The binder covered a patch of exposed phenylalanines on the β-strands of a cold-shock protein from Pseudomonadota, together with the charged and hydrophobic residues of the surrounding loops. All structures and outcomes here came from prediction, and no affinity was measured.

Target sequence: MATGTIKFFSVDKGFGFIMPSDGSREVFVHVTDLRGESVTAGQKVSYDVSTCEPENPTLLKAVNVKPI

Starting design, a 93-residue minibinder: SNEELERLLREILEIIERTRSKREFARAIIDFVNKLVRQAEYLERVLGESGEMYIKVAKALPFMLEANIEKMSLEELVRLHRDIIRDFIEEVQ

Structure prediction before any mutation:
Amino acid sequence: MATGTIKFFSVDKGFGFIMPSDGSREVFVHVTDLRGESVTAGQKVSYDVSTCEPENPTLLKAVNVKPI
Amino acid sequence: SNEELERLLREILEIIERTRSKREFARAIIDFVNKLVRQAEYLERVLGESGEMYIKVAKALPFMLEANIEKMSLEELVRLHRDIIRDFIEEVQ
Repeated sequence: MATGTIKFFSVDKGFGFIMPSDGSREVFVHVTDLRGESVTAGQKVSYDVSTCEPENPTLLKAVNVKPI
Repeated sequence: SNEELERLLREILEIIERTRSKREFARAIIDFVNKLVRQAEYLERVLGESGEMYIKVAKALPFMLEANIEKMSLEELVRLHRDIIRDFIEEVQ
């Protein structure tokens, strides 16, 4: 489990990015991983990291994203 | 640099417009993403420059492909990725 802040979220495109609290690279989030929550830039969230592209393990996405 | 990334973004935009199947579209996206990851690694390890924008693009395109390839037509995939790519072009200008 990690924490971060929503950098932006595009409702029209269904994705956004999270700025991790530890200063690491921004993490992708898809609308389906918000579990029905509505988020805007600046919202603090908790999340888990997952890879969907095993050939590129530096390409991480956020799953199980929750406001905190 | 952002100038090189902008040029690459305009190149993939042209390529996806010419794809004629989802398989061809997916291959184009994946090949482009692999190129971006390699370029980001070069920038960071060799030149000491930031590869952040390269990696940001390299996340958005294939994850959006993965999320939508089963439910969207080729035309819908191309339109969605065109809009995403155009937004990135504006961001790096």

Binder helix 3 lay across the strands, with K56 and K59 against target F17, A60 against target F15, M64 against target F15, F28 and H30, and A67 against target H30. Binder F63 sat among target F28, C52, L59, L60 and K61. Around the rim, binder E44 and E52 formed salt bridges with target R25, and binder K56 with target E26. Helix 2 met target N56 and L59 through N34 and V37, while helix 4 gathered L80, I84 and D87 around target K13. Each round's swaps were made on the parent, the best design up to that point.

Round 1 combined A to F at position 58, A to M at position 60 and F to Y at position 63, all in helix 3. The variant underperformed the parent in silico. A58 had only grazed target L59, whereas A60 and F63 had rested on target F15 and F28, respectively. Enlarging all three may have crowded the interface, but the new complex could not be modelled reliably, and no single swap could be blamed.

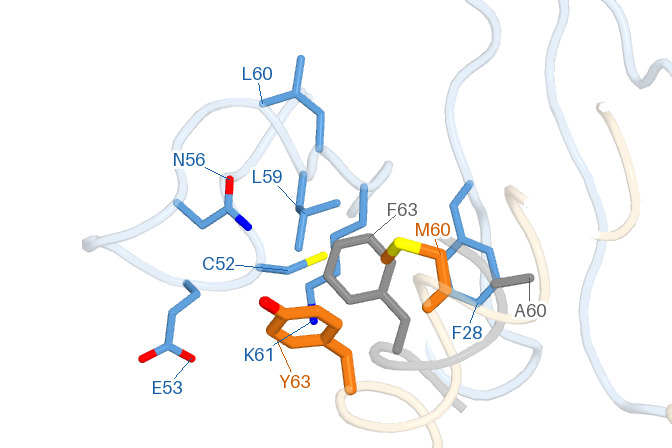
F to Y at 63 and A to M at 60, with old side chains gray, new ones orange, and target residues including F28, L59 and K61 blue. In every panel, a dashed line is a polar contact in that particular model; the text follows the consensus of the predictions, so the two can differ.

Round 2 swapped K to F at position 59, giving what was expected to be a weaker binder. The lysine had lain against target F17 and L59 and hydrogen-bonded to the backbone of target E26. No dependable binding mode emerged for the variant. Phenylalanine is bulkier and its side chain cannot donate a hydrogen bond, either of which could have mattered.

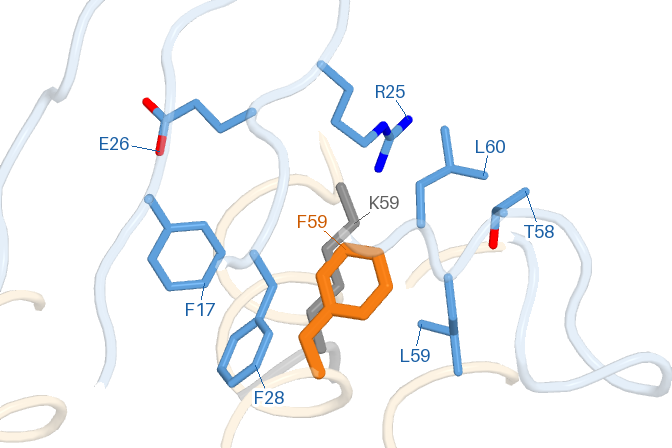
K to F at 59, with target F17, E26 and L59.

In round 3, E to S at position 52, A to L at position 67 and D to E at position 83 together underperformed in silico. E52 had paired with target R25, A67 had touched target H30, and D83 had brushed target K13. Losing the salt bridge or crowding the histidine were plausible costs, though the variant's placement was too uncertain to check either.

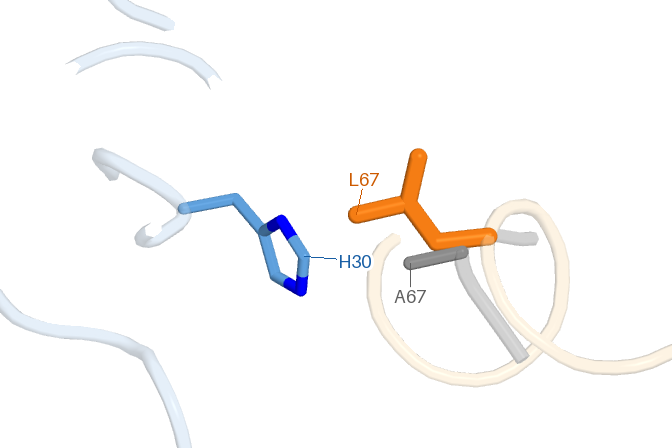
A to L at 67, beside target H30.

Round 4 changed F to M at position 63, and weaker binding was predicted. The ring had nestled between target F28 and K61 on the strands and target C52, L59 and L60 in the loop. The variant gave no trustworthy contacts. Methionine is also hydrophobic, so the loss suggested that the ring's flat, rigid shape mattered.

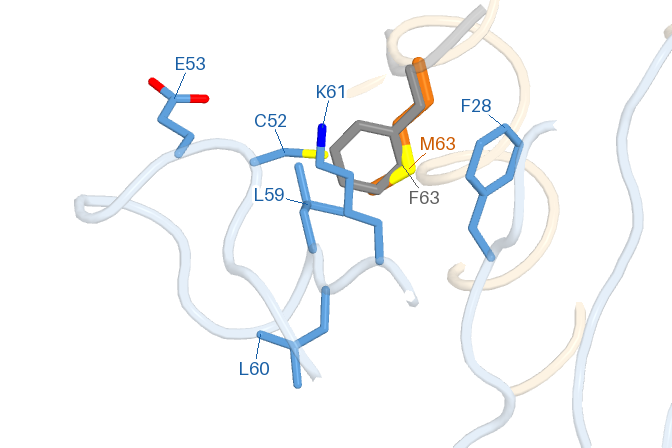
F to M at 63, among target F28, C52, L59, L60 and K61.

Round 5, E to G at position 66, underperformed by a wide margin in silico. The glutamate had made only glancing contact with target C52 and K61, which hardly explained so large a drop, and the variant could not be placed with confidence. Glycine may have destabilized helix 3, or a negative charge near target K61 may have been useful.

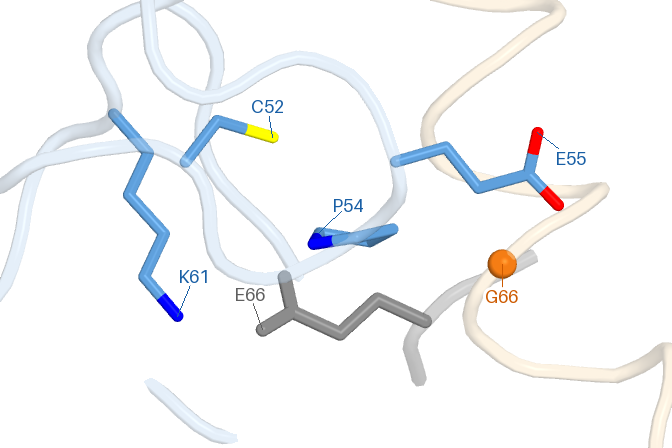
E to G at 66, near target C52 and K61.

Round 6 brought M to R at position 64, L to D at position 80 and I to K at position 84. A much weaker binder was expected. M64 had covered target F15, F28 and H30, both L80 and I84 had leaned on target K13, and I84 had also reached target F15. The new arrangement was unresolved, but burying charges against this largely nonpolar surface was probably costly.

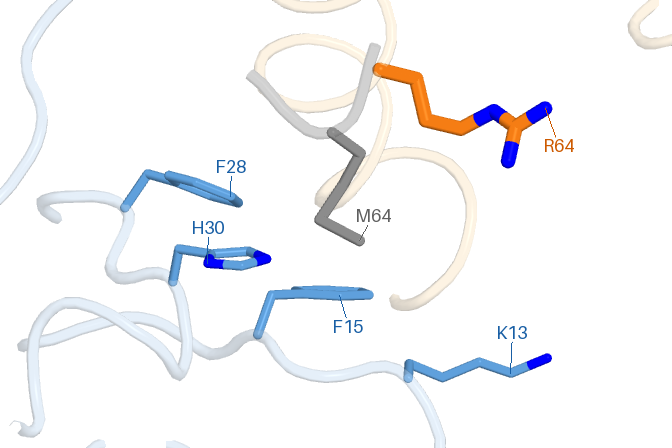
M to R at 64, with target K13, F15, F28 and H30.

The swaps in round 7 were K to I at position 56, E to N at position 66 and L to Q at position 80, and the parent outperformed them in silico. K56 had lain on target F17 and paired with target E26, albeit close to the like charge of target K7. Isoleucine would remove both attraction and repulsion. With the residues beside target K61 and K13 also changed, and no credible model of the complex, the cause stayed open.

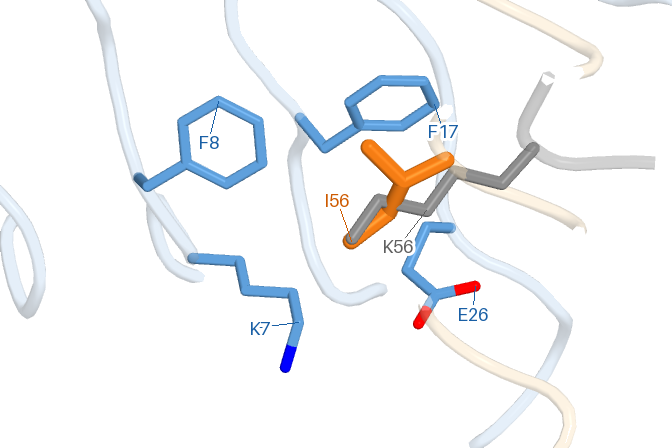
K to I at 56, with target K7, F8, F17 and E26.

Round 8 swapped D to F at position 83 in helix 4, for an expected weakening of binding. The aspartate had only skimmed target K13, and the variant's position on the target was uncertain. Trading a negative charge near that lysine for a large nonpolar ring may have been unfavorable.

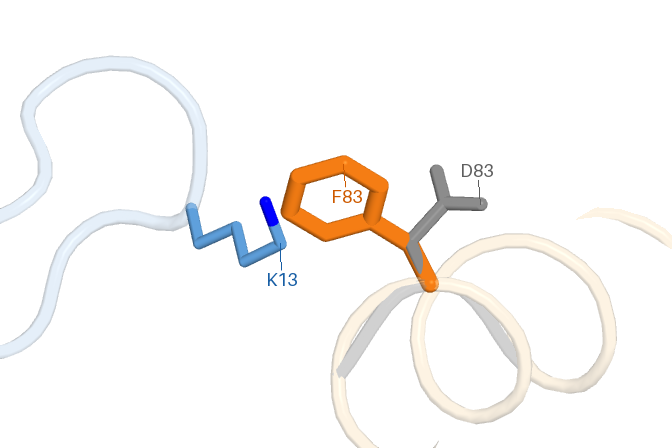
D to F at 83 near target K13, with the variant laid onto the earlier design's pose.

Round 9 swapped P to Y at position 62 in helix 3, and the variant far outperformed the parent in silico. Proline had made no lasting contact, whereas tyrosine settled against target C52 and L59. Binder I55 also gained contact with target T58, while binder V37 lost target L59. The benefit could have come from covering the loop, from removing a proline that interrupted the helix's backbone hydrogen bonds, or from both. This design became the parent.

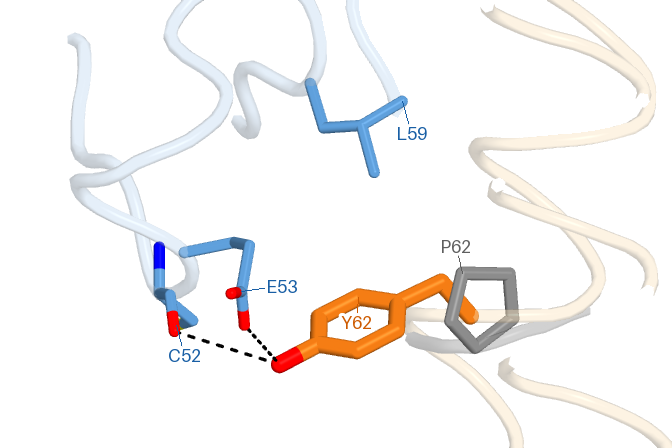
P to Y at 62, with target C52, E53 and L59.

In round 10, Y to R at position 42 left predicted binding about the same. Neither side chain at this helix 2 site engaged the target steadily. Binder I55 lost its contact with target T58 at no evident cost, and the swap was not kept.

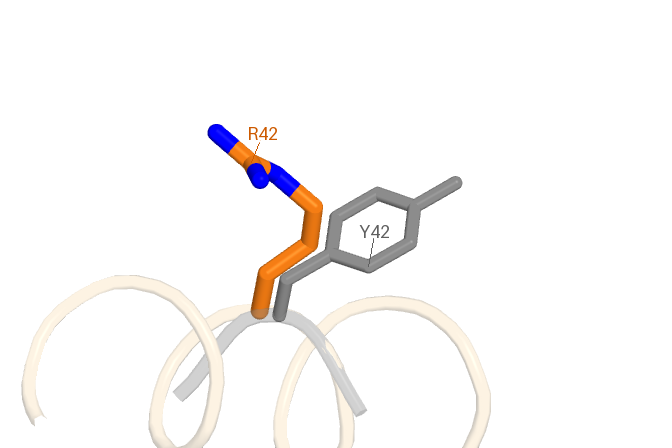
Y to R at 42, with no target residue close enough to draw.

Round 11, K to R at position 71, performed on a par with the parent in silico. The swap preserved the charge at a helix 3 site where neither residue held a contact with the target. The parent stayed as it was.

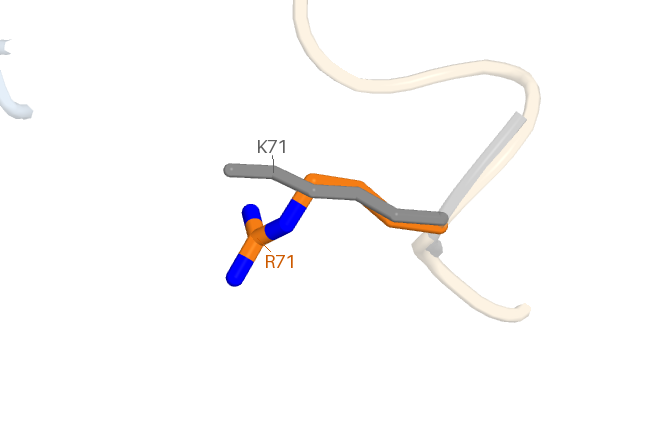
K to R at 71, with no target residue within drawing range.

Round 12 joined I to L at position 55, K to W at position 59 and D to S at position 87, and the set underperformed heavily in silico. L55 kept target R25 but lost target T58. W59 still touched target L59, but exchanged target F17 for R25 and hydrogen-bonded to the target backbone at T58 instead of E26. S87 gave up the salt bridge to target K13, and binder A60 lost target F17. Binder K56 gained packing against target E26, but binder E52 now sat near that like charge. Poorer coverage of target F17 and poorer charge pairing may both have contributed.

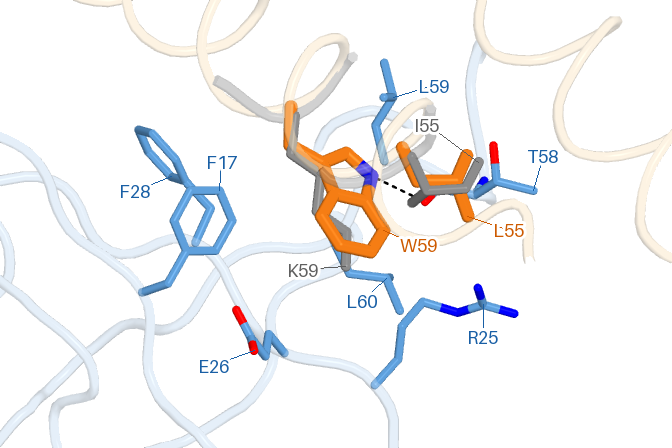
K to W at 59 and I to L at 55, with target F17, R25, E26, T58 and L59.

Round 13 made F to Y at position 63 on its own, and the result was expected to bind more weakly. Tyrosine retained target F28, L59 and K61 and added a hydrogen bond to the backbone of target L59, but lost target C52 and L60. Accommodating the hydroxyl apparently cost more in packing than the bond returned.

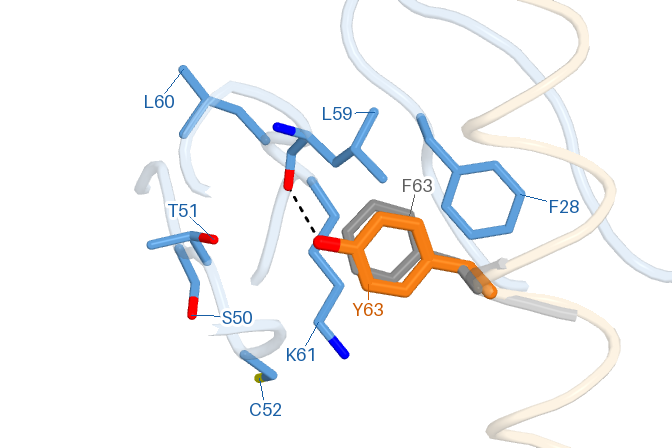
F to Y at 63, among target F28, C52, L59, L60 and K61.

Round 14 changed K to R at position 35, with no appreciable difference in silico. Both residues were positively charged, and neither made a persistent contact with the target from this part of helix 2. The swap was dropped.

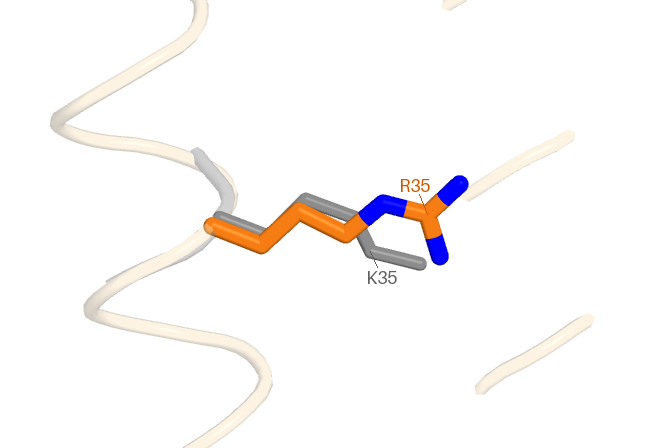
K to R at 35, with no target residue near enough to show.

Round 15 combined Q to D at position 39, E to D at position 52 and K to R at position 71. The variant outperformed the parent in silico. The shorter D52 kept the salt bridge to target R25 without the glutamate's packing, and binder K56 gained packing against target E26. Positions 39 and 71 had no steady contacts before or after. The swap at 71 had been neutral alone, which pointed toward the other two without separating them. All three were carried forward.

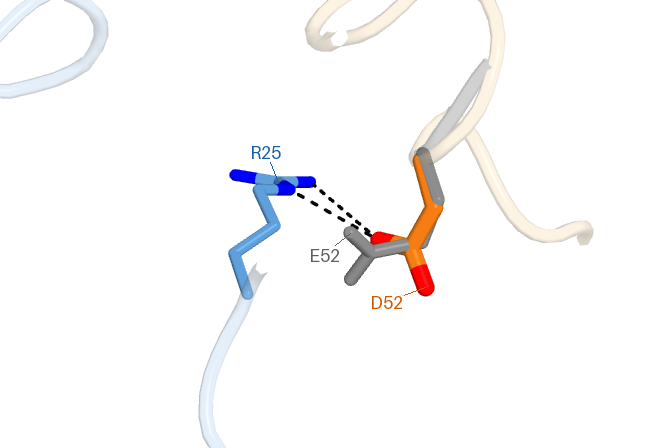
E to D at 52, beside target R25.

In round 16, I to V at position 55 roughly matched the new parent in silico. Isoleucine had rested on target R25 in this parent, while valine touched target R25 and T58, and binder E66 picked up target C52. The added contacts brought no clear advantage, so isoleucine stayed.

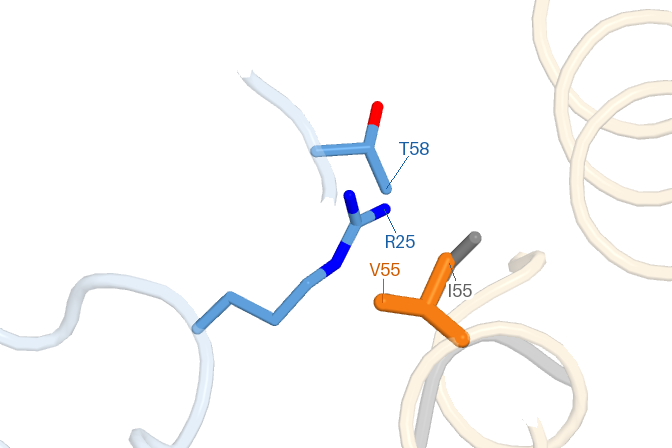
I to V at 55, with target R25 and T58.

Round 17 made F to D at position 63, L to Q at position 80 and D to Q at position 87, and far weaker binding was predicted. The parent had held F63 against target F28, L59, L60 and K61, with L80 and D87 on target K13. No reliable complex was obtained for the variant. A small charged group in the ring's place was a likely cause, though losing the charge that paired with target K13 could have added to it.

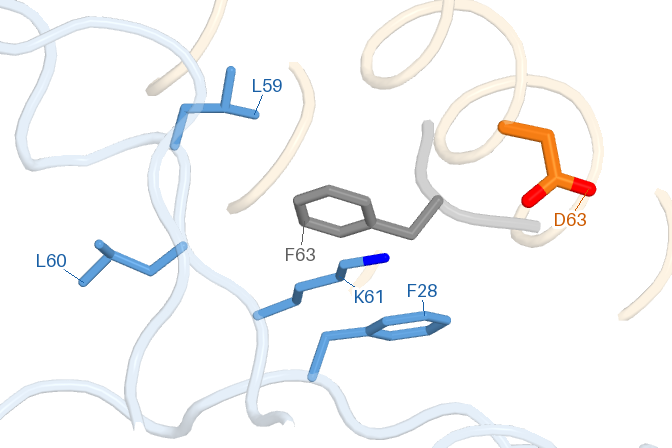
F to D at 63, with target F28, L59, L60 and K61.

Round 18 swapped K to Q at position 59, giving what was expected to be a stronger binder. Glutamine preserved the packing on target F17 and L59 and the hydrogen bond to the target E26 backbone, and added one to the backbone of target L60. Its slim amide can both donate and accept hydrogen bonds, which probably suited the space between these loops. Elsewhere, binder N34 regained its hydrogen bond to target N56, and binder V37 and D52 settled against target L59 and R25, respectively. The swap was kept.

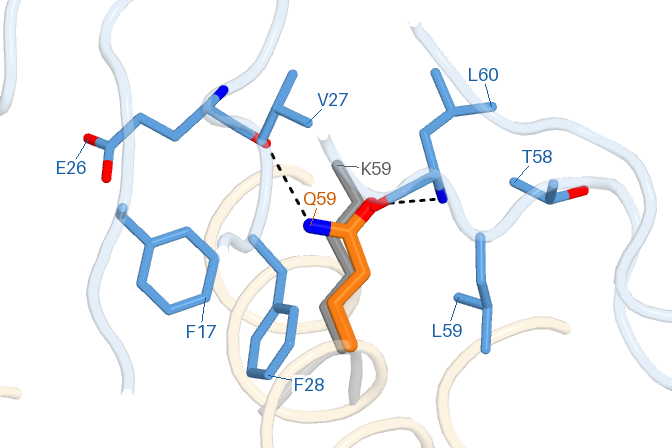
K to Q at 59, with target F17, E26, L59 and L60.

The round 18 design was the best overall and far outperformed the starting design in silico, with a confidently predicted interface. It carried Q to D at position 39, E to D at 52, K to Q at 59, P to Y at 62 and K to R at 71.

Final design: SNEELERLLREILEIIERTRSKREFARAIIDFVNKLVRDAEYLERVLGESGDMYIKVAQALYFMLEANIERMSLEELVRLHRDIIRDFIEEVQ

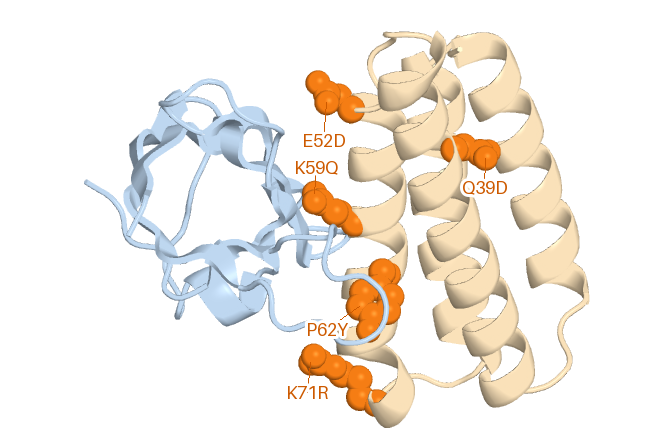
The whole final complex, with the target pale blue, the binder pale orange, and side chains that differ from the start as orange spheres.

The predictions favored a helix laying nonpolar side chains across target F15, F17 and F28. At binder position 63 they preferred phenylalanine to methionine or tyrosine, with binder A60, M64 and A67 completing that face. Tyrosine at binder position 62, against target L59, gave the largest predicted gain. Binder position 59 did best with a slender, hydrogen-bonding side chain, glutamine ahead of lysine, that could reach the backbone of the target's loops.

Around this core, the favored design matched charges: binder E44 and D52 with target R25, binder K56 with target E26, binder E66 with target K61, and binder D87, flanked by L80 and I84, with target K13. The predictions disfavored proline at binder position 62, glycine at 66, and aromatic rings at 59 or 83. Charges in the nonpolar face and the removal of rim salt bridges also fared poorly, though that evidence came mainly from combined swaps. Arginine alone at binder position 35, 42 or 71, or valine at 55, made little predicted difference.